# Fitting a nanobody around a loop aspartate

An aspartate sits on a short loop between two strands of our target, a Microbacterium protein of the polyketide cyclase / dehydrase and lipid transport family. The site around it mixes aliphatic side chains with a lysine and several arginines.

Target sequence: MLGSSVEVHVDRESVAAGDDVVSHAAVVRVRRGARLSAVIEQVSPDVRVAGWSWVVKVDGVTAAVWSVDHGVQLLIADRRVTQKSVTILFRYFLQIDPVWLFARLEQGARPNREALRAEYQAR

Starting nanobody: QVQLVESGGGLVQAGGSLRLSCAASGFISDSNGNYWYRQAPGKEREWVAAISSNGDYTRYADSVKGRFTISRDNAKNTVYLQMNSLKPEDTAVYYCNVNDFPADDPADSYWGQGTQVTVSA

The two are predicted to dock like this:
Amino acid sequence: MLGSSVEVHVDRESVAAGDDVVSHAAVVRVRRGARLSAVIEQVSPDVRVAGWSWVVKVDGVTAAVWSVDHGVQLLIADRRVTQKSVTILFRYFLQIDPVWLFARLEQGARPNREALRAEYQAR
Amino acid sequence: QVQLVESGGGLVQAGGSLRLSCAASGFISDSNGNYWYRQAPGKEREWVAAISSNGDYTRYADSVKGRFTISRDNAKNTVYLQMNSLKPEDTAVYYCNVNDFPADDPADSYWGQGTQVTVSA
């Protein structure tokens, strides 16, 4: 069908040792032309725990923070996704506060989980 | 094995322009983004700009928004940083990197020698 779908190659990091033993990778088809924020929300992690934060990479670029409580907080323009495929990775960032995490990334911090966790704990 | 070569640095007066290049040797970056960083003497390396693997998504540090533009030419396996309206504060060694999976950052071991940008008042 013309104007059909985009293949989203989505994955997420494990949240615990027992979670490490299964693949989380999937291919999800989404409507061509959907906003990037809507695509990220549609493919968001199946592990939905309040207080957890996730750093979202889109085609290799750190593009958003996602959480149950705040949804998608974008670091890049909310463009319509019209390409044939896109790769989205959800990186687990523990219980670092999603709003604080977004602000730090917006200021240009590297998305290094251990460094940001240490900075968050020292605040 | 990843080899990245930065080039295009130099001495320029404030208000001037430079274009940096990052040529990747030995592979095509079809699933990785590309990142520019810089490091001034005595300071930590800071992120400057990022571009997605197909070029559709870009992101800039606040300090360079509106002045710097990142782009890529995948046929040449090269990423560029166009730097306009340069300020003395932009003086640094500029580095590129193709990987930002930074937990346990083995990608940080792939930093090249960088290219020096010096902006005189």

Every structure here is predicted, and every outcome is computed from those models rather than measured.

At the start, the nanobody's CDR2 lies against that aspartate, target D59, while CDR3 reaches target K57 and R91. Each variant is made from, and compared with, the parent sequence, meaning the best design so far. Substitutions are always in the nanobody.

## D30R and S31N

With D30R and S31N in CDR1, the modelled interface improves. S31 only grazes target G60, whereas the longer asparagine hydrogen-bonds to target T87. Position 30 has no consistent partner in either model, although reversing its charge may also matter. Both substitutions are kept.

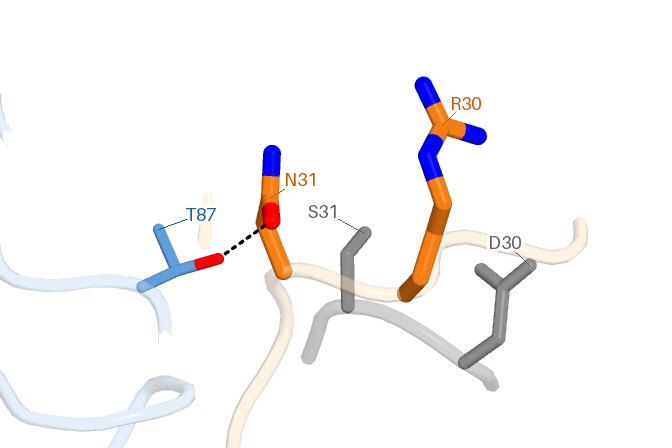
D30R and S31N near target T87, with old side chains gray, new ones orange and target residues blue. Dashes in these pictures mark polar contacts in a single prediction; the text follows the consensus of the predictions, so the two can differ.

## N54S and D56I

Predicted affinity increases with N54S and D56I in CDR2. The serine turns a glancing contact with target D59 into a hydrogen bond. Where D56 made a backbone hydrogen bond to target R79, isoleucine rests against target R79 and Q83, whose methylene groups plausibly suit a hydrophobic neighbor. Nanobody S52, S53 and Y57 also gain contacts, and the pair carries forward.

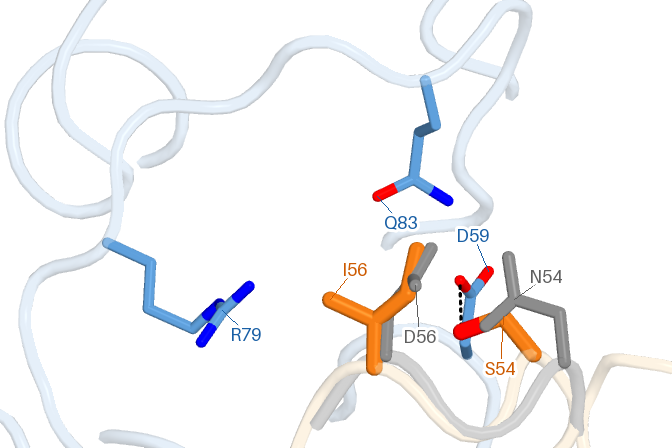
N54S and D56I with target D59, R79 and Q83.

## S52D and D108Y

S52D and D108Y are predicted to diminish binding sharply, so both are dropped. The variant cannot be placed reliably on the target. In the parent sequence, S52 of CDR2 fits against target D59 and V61, while D108 of CDR3 has no regular partner. I suspect repulsion between the new aspartate and target D59, but neither substitution is tested alone.

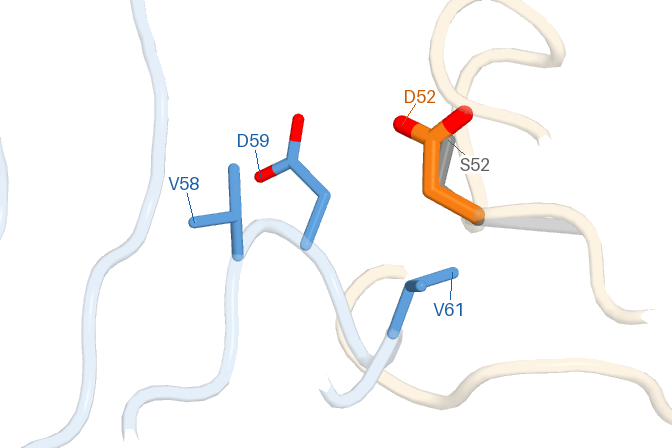
S52D with target V58, D59 and V61.

## R30F and N99H

Combining R30F with N99H is computed to be strongly unfavorable, and the parent sequence stays. Its model now shows R30 salt-bridging to target D59 and hydrogen-bonding to target T87, which a phenyl ring cannot do. N99 in CDR3 just brushes target K57. With no trustworthy pose for the variant, the histidine's effect is unclear.

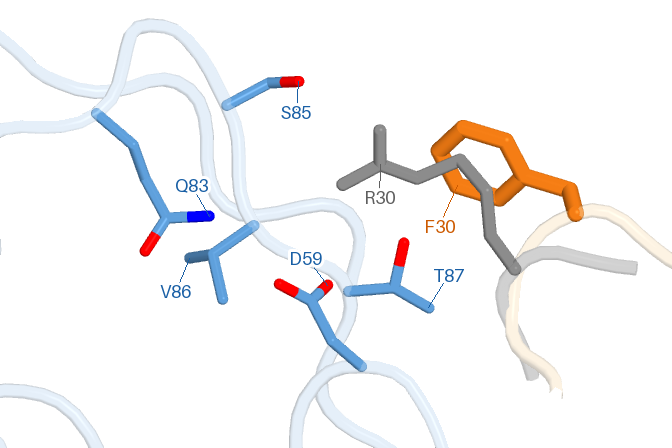
R30F laid onto the earlier pose, with target D59, Q83 and T87.

## I51W and I56Q

The modelled interface deteriorates badly with I51W and I56Q, and neither is kept. The variant's placement is uncertain. Glutamine may give up the hydrophobic fit of I56 against target R79 and Q83. I51 hardly meets target V61, so a bulky tryptophan there might instead disturb the support for CDR2.

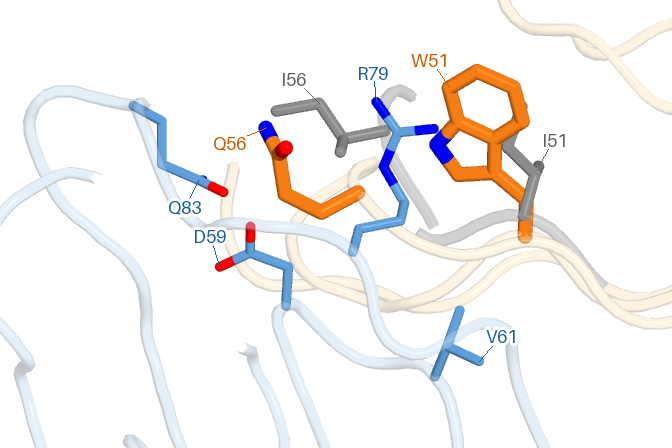
I51W and I56Q laid onto the earlier pose, with target D59, V61, R79 and Q83.

## S53G and D104Y

With S53G and D104Y, predicted affinity decreases, and the pair is set aside. Glycine keeps the backbone pairing with target D59 but loses the serine's additional hydrogen bond. In CDR3, D104 had salt bridges to target R91 and R113, while tyrosine merely skims the latter. Removing a carboxylate from between two arginines is a likely cost.

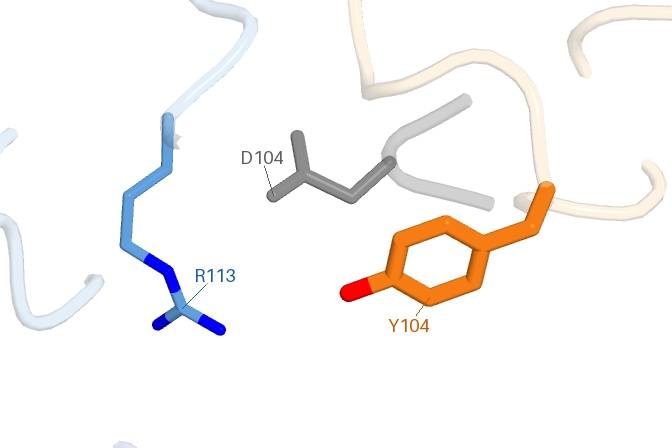
D104Y near target R113, with the old binder laid onto the new pose.

## F101Y and S109D

F101Y and S109D, both in CDR3, are predicted to boost binding and enter the parent sequence. Serine scarcely reached target R110, but aspartate forms a salt bridge with it. Phenylalanine lay against target R91, whereas tyrosine only lightly contacts target K57 and R91 in this model. The new charge pair is the likelier explanation, though it is not isolated.

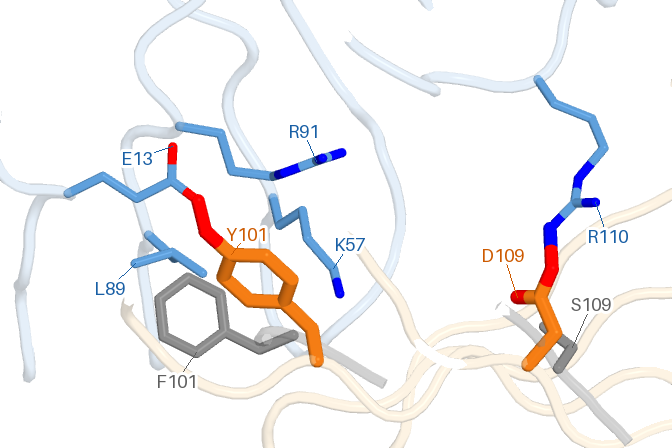
F101Y and S109D with target K57, R91 and R110.

## N32S, S53Y and A103G

Together, N32S, S53Y and A103G are computed to be favorable, and all three are retained. Their own contacts explain little: positions 32 and 103 remain peripheral, and Y53 preserves the backbone pairing with target D59. Elsewhere, nanobody N31 settles against target L89. Nanobody Y35 meets target V61 and shifts its hydrogen bond from the backbone of target G60 to that of target T62, suggesting a subtle reseating.

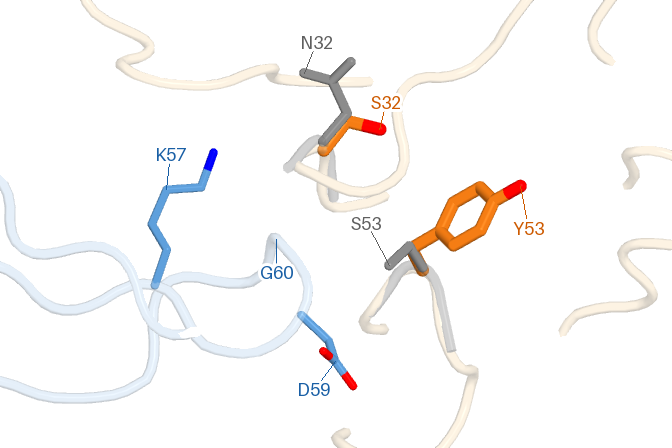
N32S and S53Y with target K57, D59 and G60.

## Y57N and N99T

Predicted affinity decreases steeply with Y57N and N99T, which are discarded. Y57 in CDR2 spreads across target L36, V58, D59, I76, R79 and Q83, hydrogen-bonding to the last. Asparagine retains only target I76 and is probably too small and polar for this partly hydrophobic patch. T99 also loses the backbone hydrogen bond that N99 now makes to target K57.

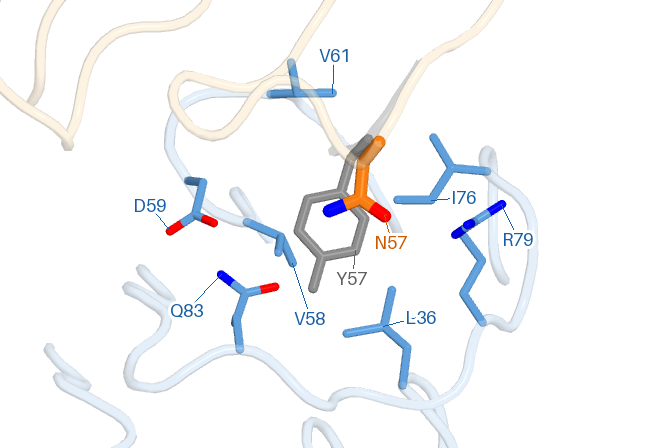
Y57N with target L36, V58, I76, R79 and Q83.

## N31R, G33W and Y57W

The variant carrying N31R, G33W and Y57W is computed to be highly unfavorable and goes no further. It finds no dependable pose. In the parent sequence, N31 contacts target K57 and L89, G33 pairs backbone to backbone with target G60, and Y57 covers the patch around target I76. Each replacement is larger, so crowding is plausible at any of them.

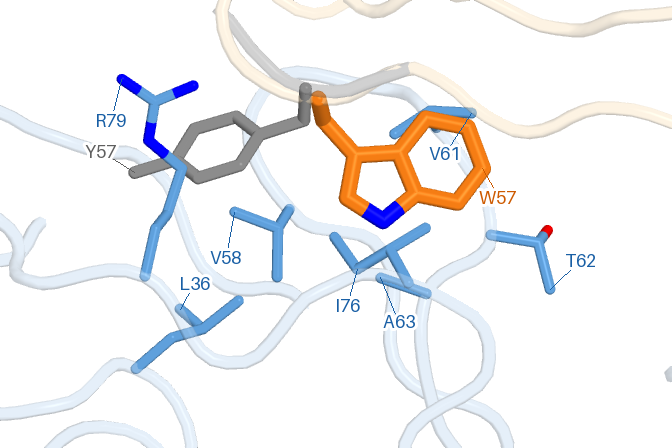
Y57W laid onto the earlier pose, with target L36, V58, I76 and R79.

## G103D and D104W

G103D and D104W make the modelled interface deteriorate markedly, leaving the parent sequence unchanged. D103 loses even glycine's faint contacts. Tryptophan lies across target R12, E13, L89 and R91, but gives up the salt bridge to target R91 and hydrogen bonds to target N112 and R113. As with D104Y, an aromatic ring seems a poor exchange for that polar network.

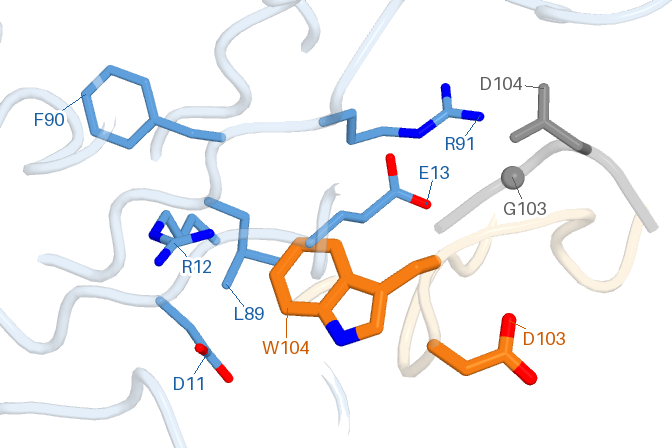
G103D and D104W with target R12, E13, L89 and R91, the old binder laid onto the new pose.

## Y101R and P102D

Y101R and P102D leave predicted affinity essentially unchanged and are not adopted. Y101 by now rests on target L89 and R91, and the P102 backbone hydrogen-bonds to target R91. In the variant, R101 salt-bridges to target E13, and D102 to target K57 and R91. The cost of desolvating these charges, along with contacts lost by nanobody N31, may cancel the gain.

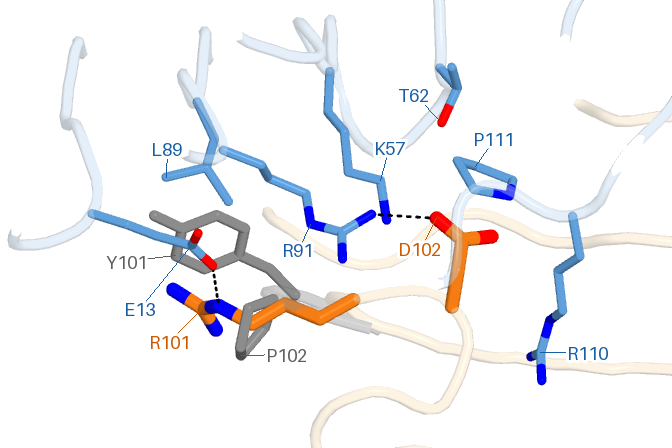
Y101R and P102D with target E13, K57, R91 and R110.

## Y57L, Y101K and D104E

Y57L, Y101K and D104E are predicted to diminish binding greatly, and none is retained. No reliable pose emerges, so I can reason only from the old contacts. Leucine lacks the ring and hydroxyl that Y57 presents to target I76 and Q83, and lysine removes an aromatic face from target L89. Glutamate keeps the charge of D104 but may overreach target R91.

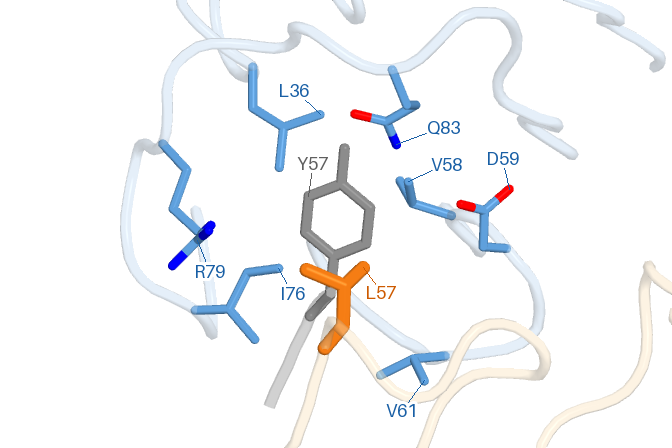
Y57L with target L36, V58, I76, R79 and Q83.

## G33Q, Y53H and Y101I

A large decrease in predicted affinity follows G33Q, Y53H and Y101I, so the parent sequence stands. Glutamine gains hydrogen bonds to target T62, yet positions 33 and 53 lose their backbone pairing with target G60 and D59, respectively. Isoleucine also gives up the tyrosine's contacts with target L89 and R91. The new contacts apparently cannot cover these losses.

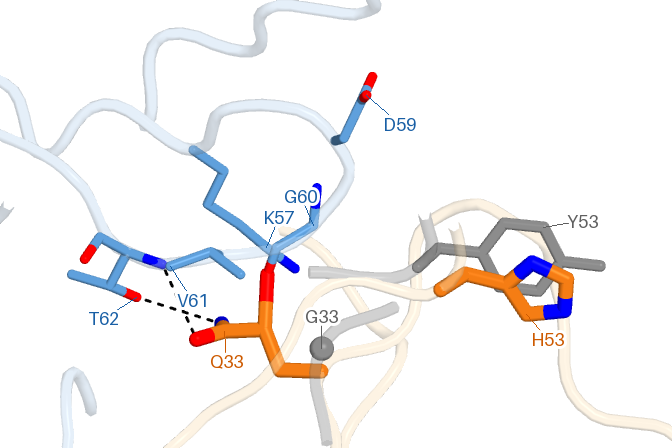
G33Q and Y53H with target D59, G60 and T62.

## R30S and N31W

The modelled interface deteriorates with R30S and N31W, and both are dropped. Position 30 is marginal in both models. Tryptophan reaches target H9, D11, T87 and L89 but loses the N31 backbone hydrogen bond to target K57. Nanobody S54 and R59 shed contacts too, so the larger ring may shift the binder.

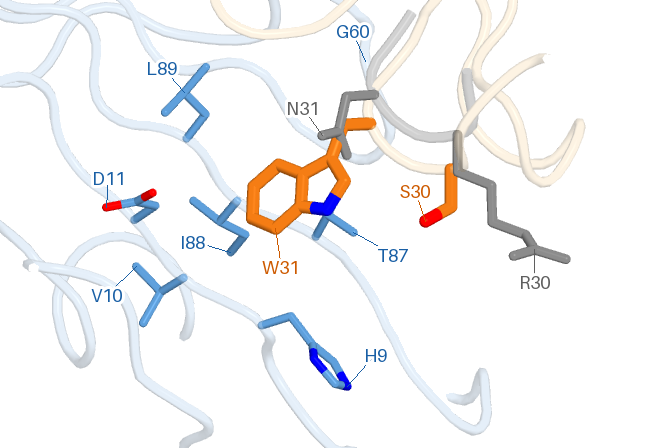
R30S and N31W with target H9, D11, T87 and L89.

## The resulting design

The best design carries D30R, S31N, N32S, S53Y, N54S, D56I, F101Y, A103G and S109D. Its interface is confidently modelled and is computed to be far more favorable than the starting one.

Final sequence: QVQLVESGGGLVQAGGSLRLSCAASGFISRNSGNYWYRQAPGKEREWVAAISYSGIYTRYADSVKGRFTISRDNAKNTVYLQMNSLKPEDTAVYYCNVNDYPGDDPADDYWGQGTQVTVSA

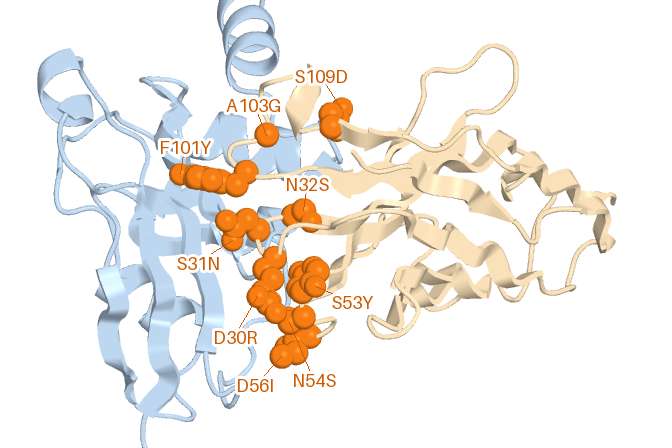
The final complex, with the target pale blue, the nanobody pale orange and side chains that differ from the start as orange spheres.

## What this target wants

The predictions favor a close backbone fit to the target's D59–G60 loop, made by nanobody G33 and position 53, with serines at 52 and 54. Beside this, they favor tyrosine at 57 over the patch around target I76, and a hydrophobic residue at 56. Nanobody N31, Y35 and R59 add hydrogen bonds, while framework Y37, W47 and W111 lie against target G108 or R110. In CDR3, the models favor aspartates at 104 and 109, facing target R91 and R110. Position 101 accepts an aromatic ring, or arginine when paired with D102.

The changes to avoid are inferred from combined substitutions: an acid at 52, bulk at 31, 33 or 51, and replacement of Y57 or D104. In these predictions, added side-chain contact does not repay the loss of the backbone hydrogen bonds and salt bridges already in place.